User: A tryptophan sits on a helix in an otherwise strand-and-loop site on my target, a TMhelix containing protein from unclassified Caudoviricetes. How does my antibody Fv meet it?

Target: MVAGHRNMAFMSARSIVDNATSGATHYFSGRYYQVFGRNVYHYCDDWHGWVSSNADDIDKMVKLSDLKESL

Starting Fv: VH: QVQLQQPGAELVKPGASVKLSCKASGYTLTDYIDNWVKQRPGQGLEWIGNVRSDNGYINYNEKFKNKATLTVDTSSSTAYMQLSSLTSDDSAFYYCVRRDPDDNYYWGQGTLVTVSA VL: EIVMTQAAPSVPVTPGESVSISCRSSKSYLDLDGINKVNWFLQRPGQSPQLLIYRASNRASGVPDRFSGSGSETAFTLRTSRVEAEDVGVYYCMQSVPAPYTFGSGTKLELK

Structure prediction before any mutation:
Amino acid sequence: MVAGHRNMAFMSARSIVDNATSGATHYFSGRYYQVFGRNVYHYCDDWHGWVSSNADDIDKMVKLSDLKESL
Amino acid sequence: QVQLQQPGAELVKPGASVKLSCKASGYTLTDYIDNWVKQRPGQGLEWIGNVRSDNGYINYNEKFKNKATLTVDTSSSTAYMQLSSLTSDDSAFYYCVRRDPDDNYYWGQGTLVTVSA
Amino acid sequence: EIVMTQAAPSVPVTPGESVSISCRSSKSYLDLDGINKVNWFLQRPGQSPQLLIYRASNRASGVPDRFSGSGSETAFTLRTSRVEAEDVGVYYCMQSVPAPYTFGSGTKLELK
Repeated sequence: MVAGHRNMAFMSARSIVDNATSGATHYFSGRYYQVFGRNVYHYCDDWHGWVSSNADDIDKMVKLSDLKESL
Repeated sequence: QVQLQQPGAELVKPGASVKLSCKASGYTLTDYIDNWVKQRPGQGLEWIGNVRSDNGYINYNEKFKNKATLTVDTSSSTAYMQLSSLTSDDSAFYYCVRRDPDDNYYWGQGTLVTVSA
Repeated sequence: EIVMTQAAPSVPVTPGESVSISCRSSKSYLDLDGINKVNWFLQRPGQSPQLLIYRASNRASGVPDRFSGSGSETAFTLRTSRVEAEDVGVYYCMQSVPAPYTFGSGTKLELK
């Protein structure tokens, strides 16, 4: 269970890993992220690409590499 | 202060390739992003793409995807851009531009590439 | 791709005058976490560009306090009070929210 409680949508770890956008490193609450040190981006469907994100939720994000290892 | 060192000029023949270098000095950050920018003499600025310092992940401007190849060598603090299949349209200044996570942008002095038979 | 429009290609000024330079984006940033990564650069004659303003309103280190930036959504403004001779050059806005990052066409600040 890696989705945040506020979304109430549950995605399996396998589904999150299998549906990750190319280049994603993290996941939280329905969004895929690229996190690189203090740089934070999320994938935005409206822009068809990675856009700058605030870092407010960085401590809540799940590393996809960790999630992949748990499978 | 970060300083980016680029060769001043490159004279190349049509159809050839050139590999431009951008060597950084002055700090040890590991989470920077190196951008490349084209400027024809007397004209505006055009973003080519960037590359992450940690894993080499590249964002290309689609316009340049088949023209430029971006790499970074973190052990030498050097970014590279290779331009292939050069034509006169590629004659321009090429800047490397390093962005750190605080949104500081550090510009090299640019390399003037002249494509001439 | 986001188009950044600088409607004025040049602005003639007298030293000591206050000046505003405008930049408009083709799309609003409201749906992008409120992030306004719109930057302003000055390219003085014969030099590479230098950063003046980042994130729409923050003055870069070493930039005189006569420079300021403002704006959100689609409209962004660089202001400089009491123009000096060293302020001559071309001012570019740039967005760095989605790739491809894009520059405005530039606004040349000229004396007289």

Advisor: That tryptophan, target W47, lies against VL, while several VH residues gather around target F36. Numbering is sequential along each chain. All structures and binding changes here are computed, not measured in a lab. Each candidate mutates the template, meaning the best design so far.

User: Does I to T at VL position 35 compromise binding?

Advisor: Yes, it is predicted to. The CDR-L1 isoleucine rests on target S52 and S53, and the threonine candidate has no reliable pose. A smaller, more polar side chain may cover that surface less well.

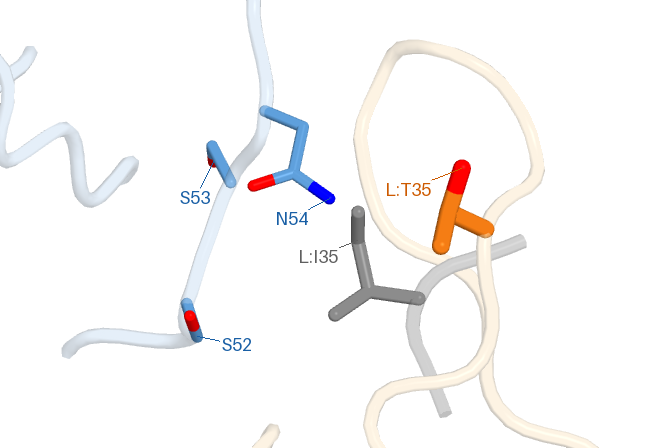
I to T at VL position 35, with the old side chain gray, the new one orange, and target S52, S53 and N54 blue. Each close-up shows one of several predicted models, with close polar atoms joined by dashes; the text goes by what most predictions agree on, which may be fewer bonds.

User: Should D to Y at VL position 33 bind worse than the template?

Advisor: Yes, far worse, by prediction. Aspartate forms a salt bridge with target R31, whereas tyrosine leaves the docking uncertain. Lost charge and added bulk could both contribute.

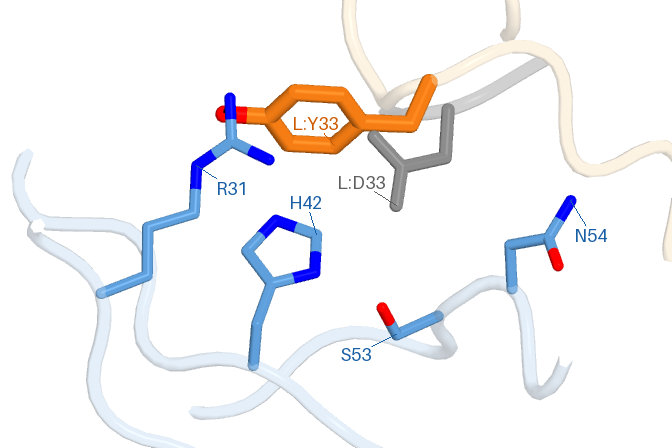
D to Y at VL position 33, with target R31, H42, S53 and N54.

User: What's the verdict on L to I at VL position 32?

Advisor: No real change is predicted, so the template stays. Leucine touches target W47 and V51, while isoleucine only grazes target R31, and VH P101 loses contact with target N39. Those contacts appear dispensable here.

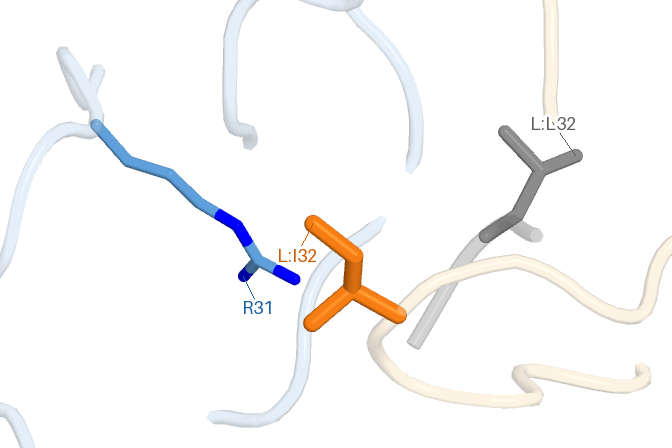
L to I at VL position 32 near target R31, with the old binder overlaid on the new pose.

User: Is T to V at VH position 30 better, worse or the same?

Advisor: Far worse in the prediction. This CDR-H1 threonine only brushes target F36, and valine yields no dependable pose. A hydroxyl becomes a methyl, but the contacts don't explain so large a loss.

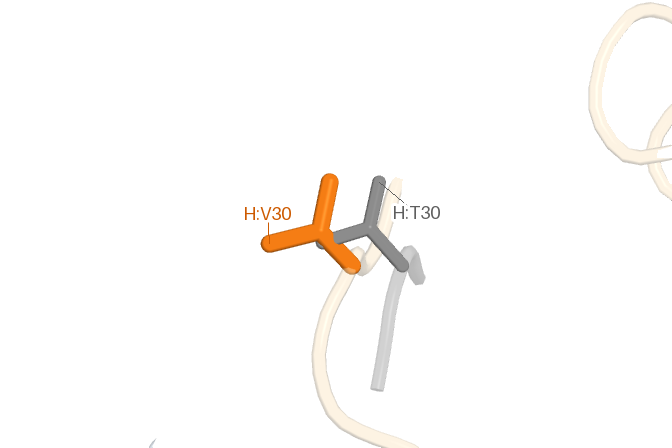
T to V at VH position 30, with no target residue close enough to draw.

User: Does S to D at VH position 53 improve binding, or is it a liability?

Advisor: It's a predicted liability. The CDR-H2 serine lightly touches target F36, and with aspartate the complex is uncertain. A larger, charged group may sit poorly beside that ring.

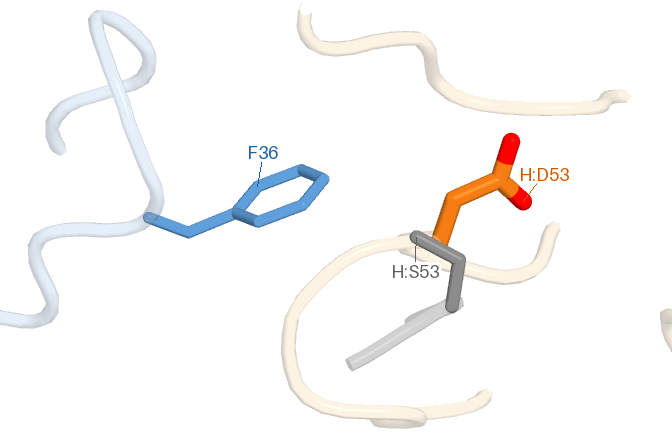
S to D at VH position 53, with target F36.

User: Does R to N at VH position 52 compromise binding?

Advisor: Yes, a large loss is expected. Arginine lies against target F36, and the asparagine candidate cannot be placed confidently. Arginine's long chain and flat tip suit an aromatic ring, and asparagine probably lacks the reach.

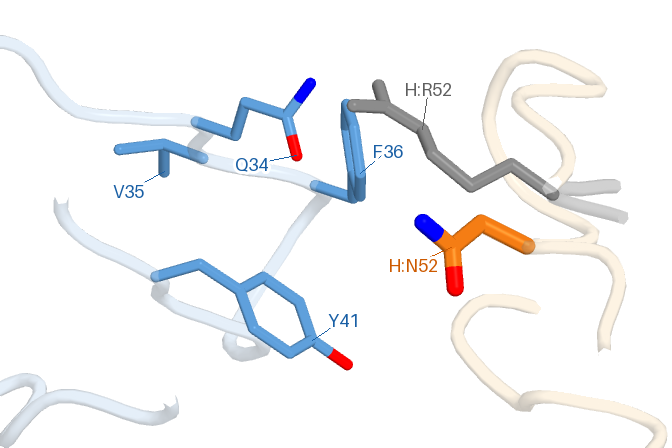
R to N at VH position 52, with target Q34, V35, F36 and Y41.

User: Should I expect worse binding from K to M at VL position 27?

Advisor: Yes, it is modelled as worse. Lysine leans on target W47, while methionine gives no clear pose. Their lengths are similar, so the positive charge may matter, perhaps by attracting the aromatic ring.

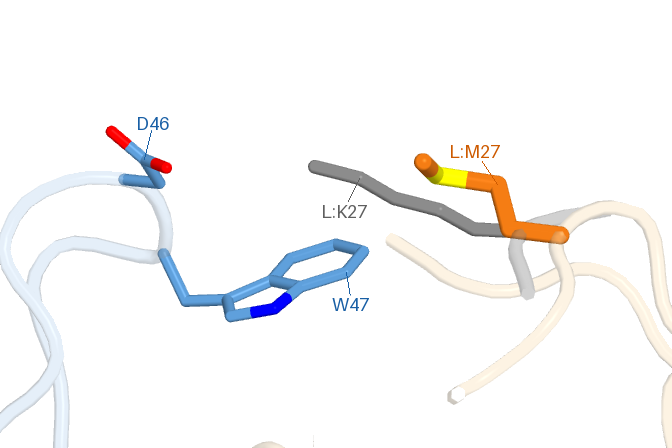
K to M at VL position 27, with target D46 and W47.

User: What's the verdict on I to P at VH position 33?

Advisor: Unfavorable, with much weaker predicted binding. Isoleucine gives target F36 a hydrophobic partner, and proline leaves the pose in doubt. It may remove that packing and also distort CDR-H1.

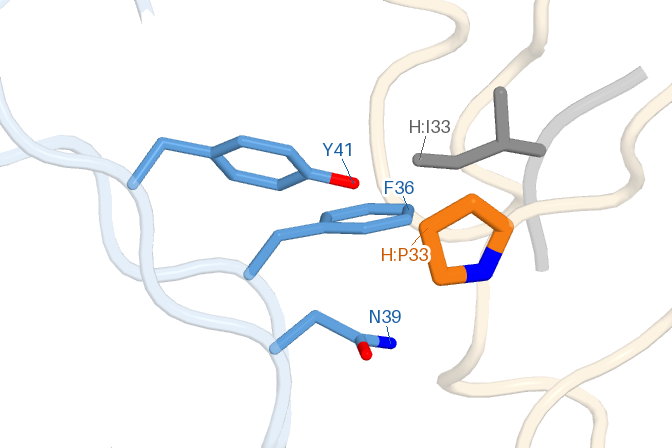
I to P at VH position 33, with target F36, N39 and Y41.

User: Is L to V at VL position 32 better, worse or the same?

Advisor: About the same, as computed, and the template stays. Leucine's contacts with target W47 and V51 disappear, and valine makes no lasting replacement. Like isoleucine, it suggests this position contributes little.

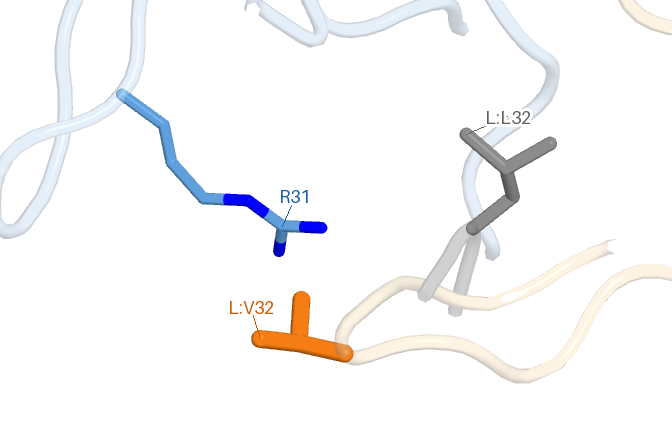
L to V at VL position 32 near target R31, with the old binder overlaid on the new pose.

User: Does S to I at VH position 53 help, or is it a liability?

Advisor: It's predicted to be a serious liability. Serine's glancing contact with target F36 gives way to an uncertain complex. Since charged and hydrophobic replacements both lose, small size may be what counts.

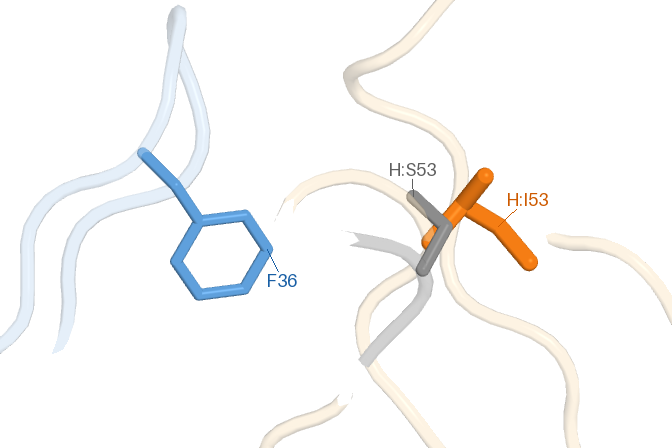
S to I at VH position 53, with target F36.

User: Does I to V at VH position 33 compromise binding?

Advisor: Yes, predicted binding falls sharply. Isoleucine presses on target F36, but valine, just one carbon smaller, produces no trustworthy pose. The fit against that ring seems exacting.

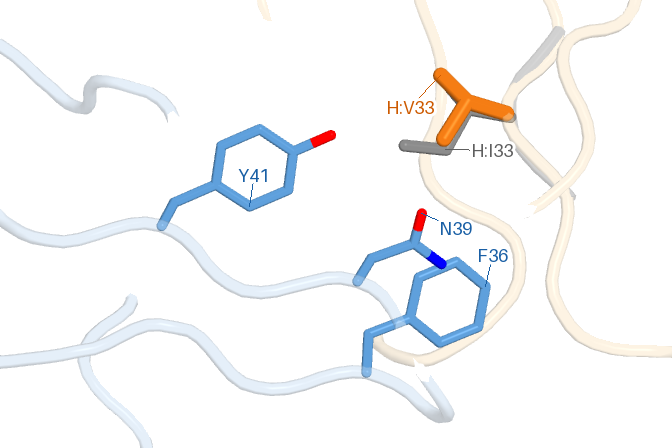
I to V at VH position 33, overlaid on the earlier pose, with target F36, N39 and Y41.

User: Should P to F at VL position 98 bind worse than the template?

Advisor: No, it is predicted to bind better, and becomes the template. Proline in CDR-L3 touches only target W47, whereas phenylalanine also reaches G49, W50 and V51. This broader, largely hydrophobic contact apparently outweighs VL L32 and V97 losing touch with target V51.

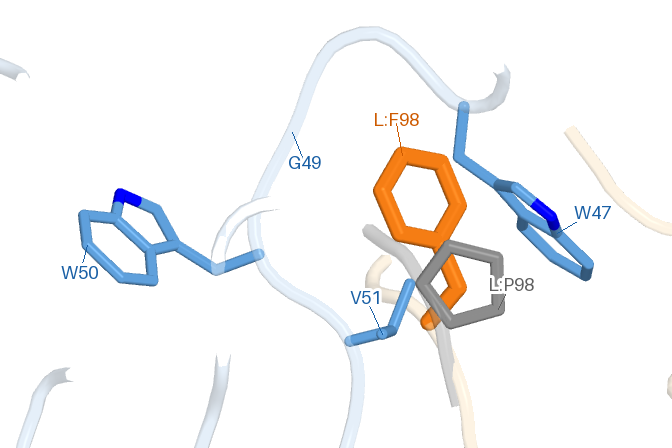
P to F at VL position 98, with target W47, G49, W50 and V51.

User: What's the verdict on I to R at VH position 33?

Advisor: Unfavorable, with far weaker binding expected. Isoleucine's packing against target F36 is replaced by an unresolved pose. Together with proline and valine, arginine suggests that both isoleucine's shape and its hydrophobicity matter.

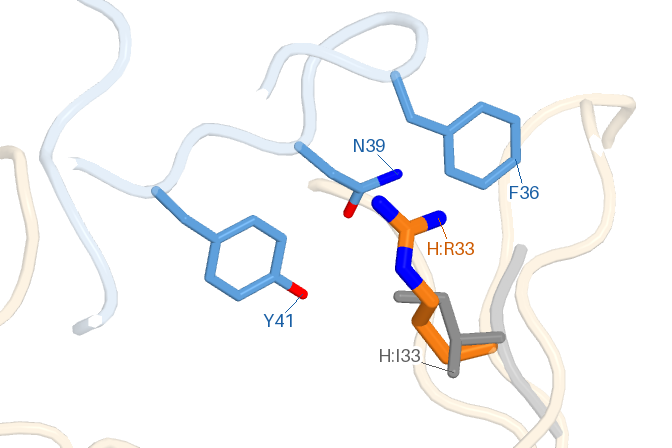
I to R at VH position 33, overlaid on the earlier pose, with target F36, N39 and Y41.

User: Is R to Q at VH position 99 better, worse or the same?

Advisor: Better by prediction, so it joins the template. The CDR-H3 arginine hydrogen-bonds to target N39, while glutamine holds no consistent contact in this candidate. Contacts don't explain the gain, though a smaller, neutral residue may be easier to accommodate.

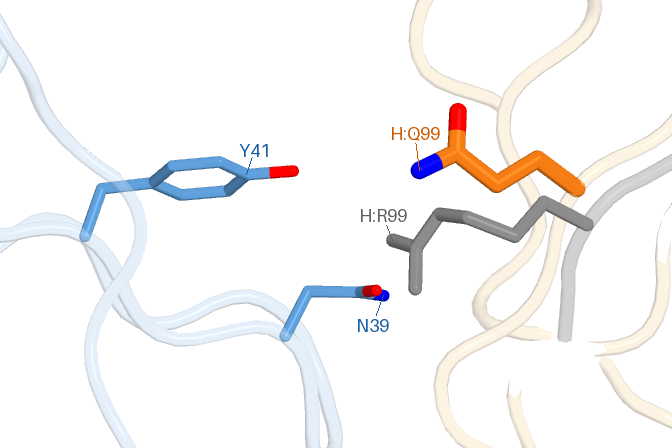
R to Q at VH position 99, with target N39 and Y41.

User: Does S to H at VL position 96 improve binding, or is it a liability?

Advisor: It improves predicted binding and is carried forward. Serine only skims target S52, but histidine hydrogen-bonds to target Y41 through both backbone and side chain.

Elsewhere, hydrogen bonds appear from VH Y57 to target W50 and from the VL G34 backbone to target S52. VL R55 meets target R38, while VL I35 leaves target N54. The gain may therefore reflect a wider resettling of the interface.

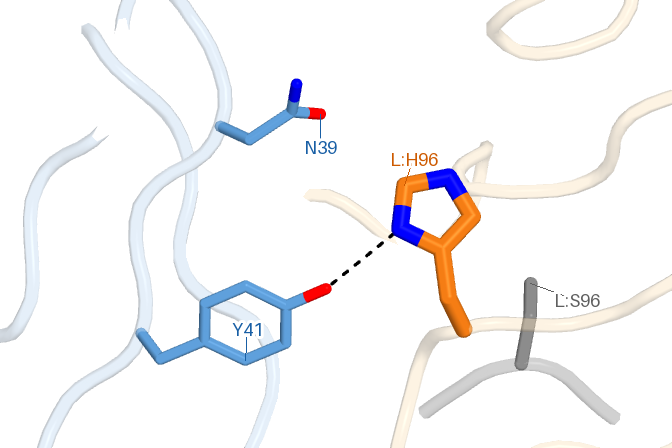
S to H at VL position 96, with target N39 and Y41.

User: Does D to S at VH position 102 compromise binding?

Advisor: Yes, severely, in the prediction. Aspartate pairs with target R38 in the starting design but has no stable contact in this template. Serine gains a hydrogen bond to that arginine, yet VH Y57 loses target Q34 and VL G34 loses its bond to target S52. The negative charge may help hold the wider arrangement.

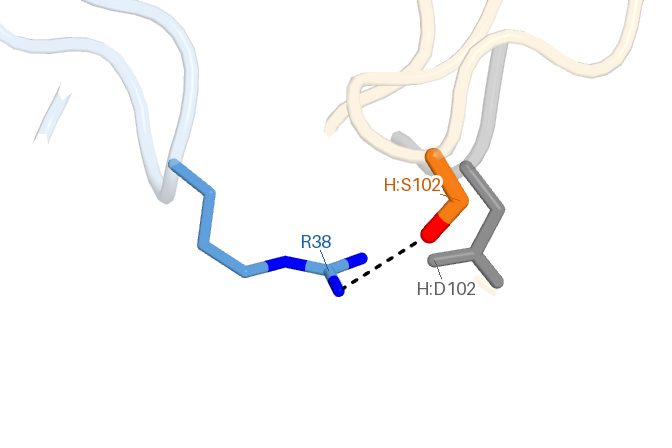
D to S at VH position 102 near target R38, with the old binder overlaid on the new pose.

User: Should L to F at VH position 29 bind worse?

Advisor: No, about the same is expected, so the template stays. Neither residue keeps contact with the target, which probably explains the indifference.

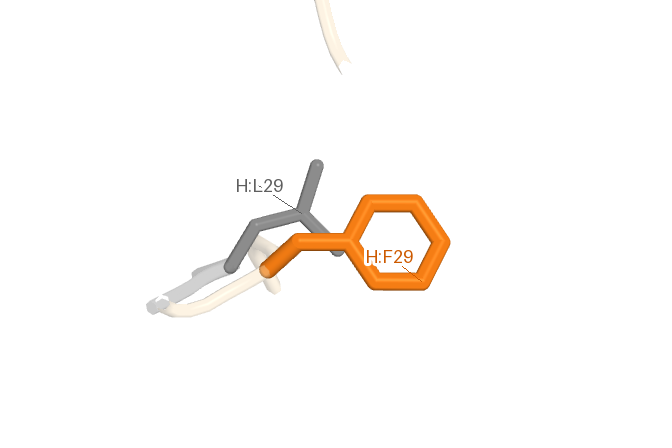
L to F at VH position 29, with no target residue close enough to draw.

User: Which design is best overall?

Advisor: The one combining P to F at VL position 98, R to Q at VH position 99 and S to H at VL position 96. It is predicted to bind far better than the start, with a confidently modelled interface.

Final Fv: VH: QVQLQQPGAELVKPGASVKLSCKASGYTLTDYIDNWVKQRPGQGLEWIGNVRSDNGYINYNEKFKNKATLTVDTSSSTAYMQLSSLTSDDSAFYYCVRQDPDDNYYWGQGTLVTVSA VL: EIVMTQAAPSVPVTPGESVSISCRSSKSYLDLDGINKVNWFLQRPGQSPQLLIYRASNRASGVPDRFSGSGSETAFTLRTSRVEAEDVGVYYCMQHVFAPYTFGSGTKLELK

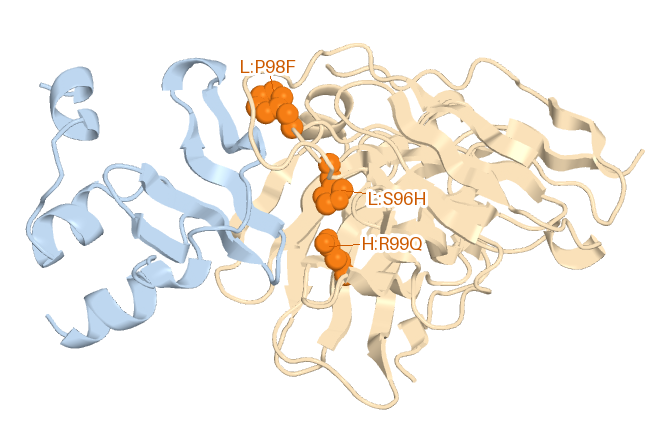
The final complex, with the target pale blue, the binder pale orange and side chains that differ from the start as orange spheres.

User: What does this target want from a binder?

Advisor: The predictions favor close packing on two aromatic patches. Target F36 is met by VH I33, Q99 and P101 in the final model, with isoleucine preferred at 33 and neutral glutamine over arginine at 99. The target stretch from W47 to V51 favors an aromatic ring at VL 98, with lysine at VL 27 beside W47.

Hydrogen bonds complete the modelled interface, notably from VL H96 to target Y41, VH Y57 to target W50 and VH R52 to the backbone of target V35.

The predictions disfavor shortening VH R52, enlarging VH S53, putting valine at VH 30, or removing the acidic side chains at VL 33 and VH 102. VL 32 and VH 29 tolerate the hydrophobic mutations tried, without a predicted gain.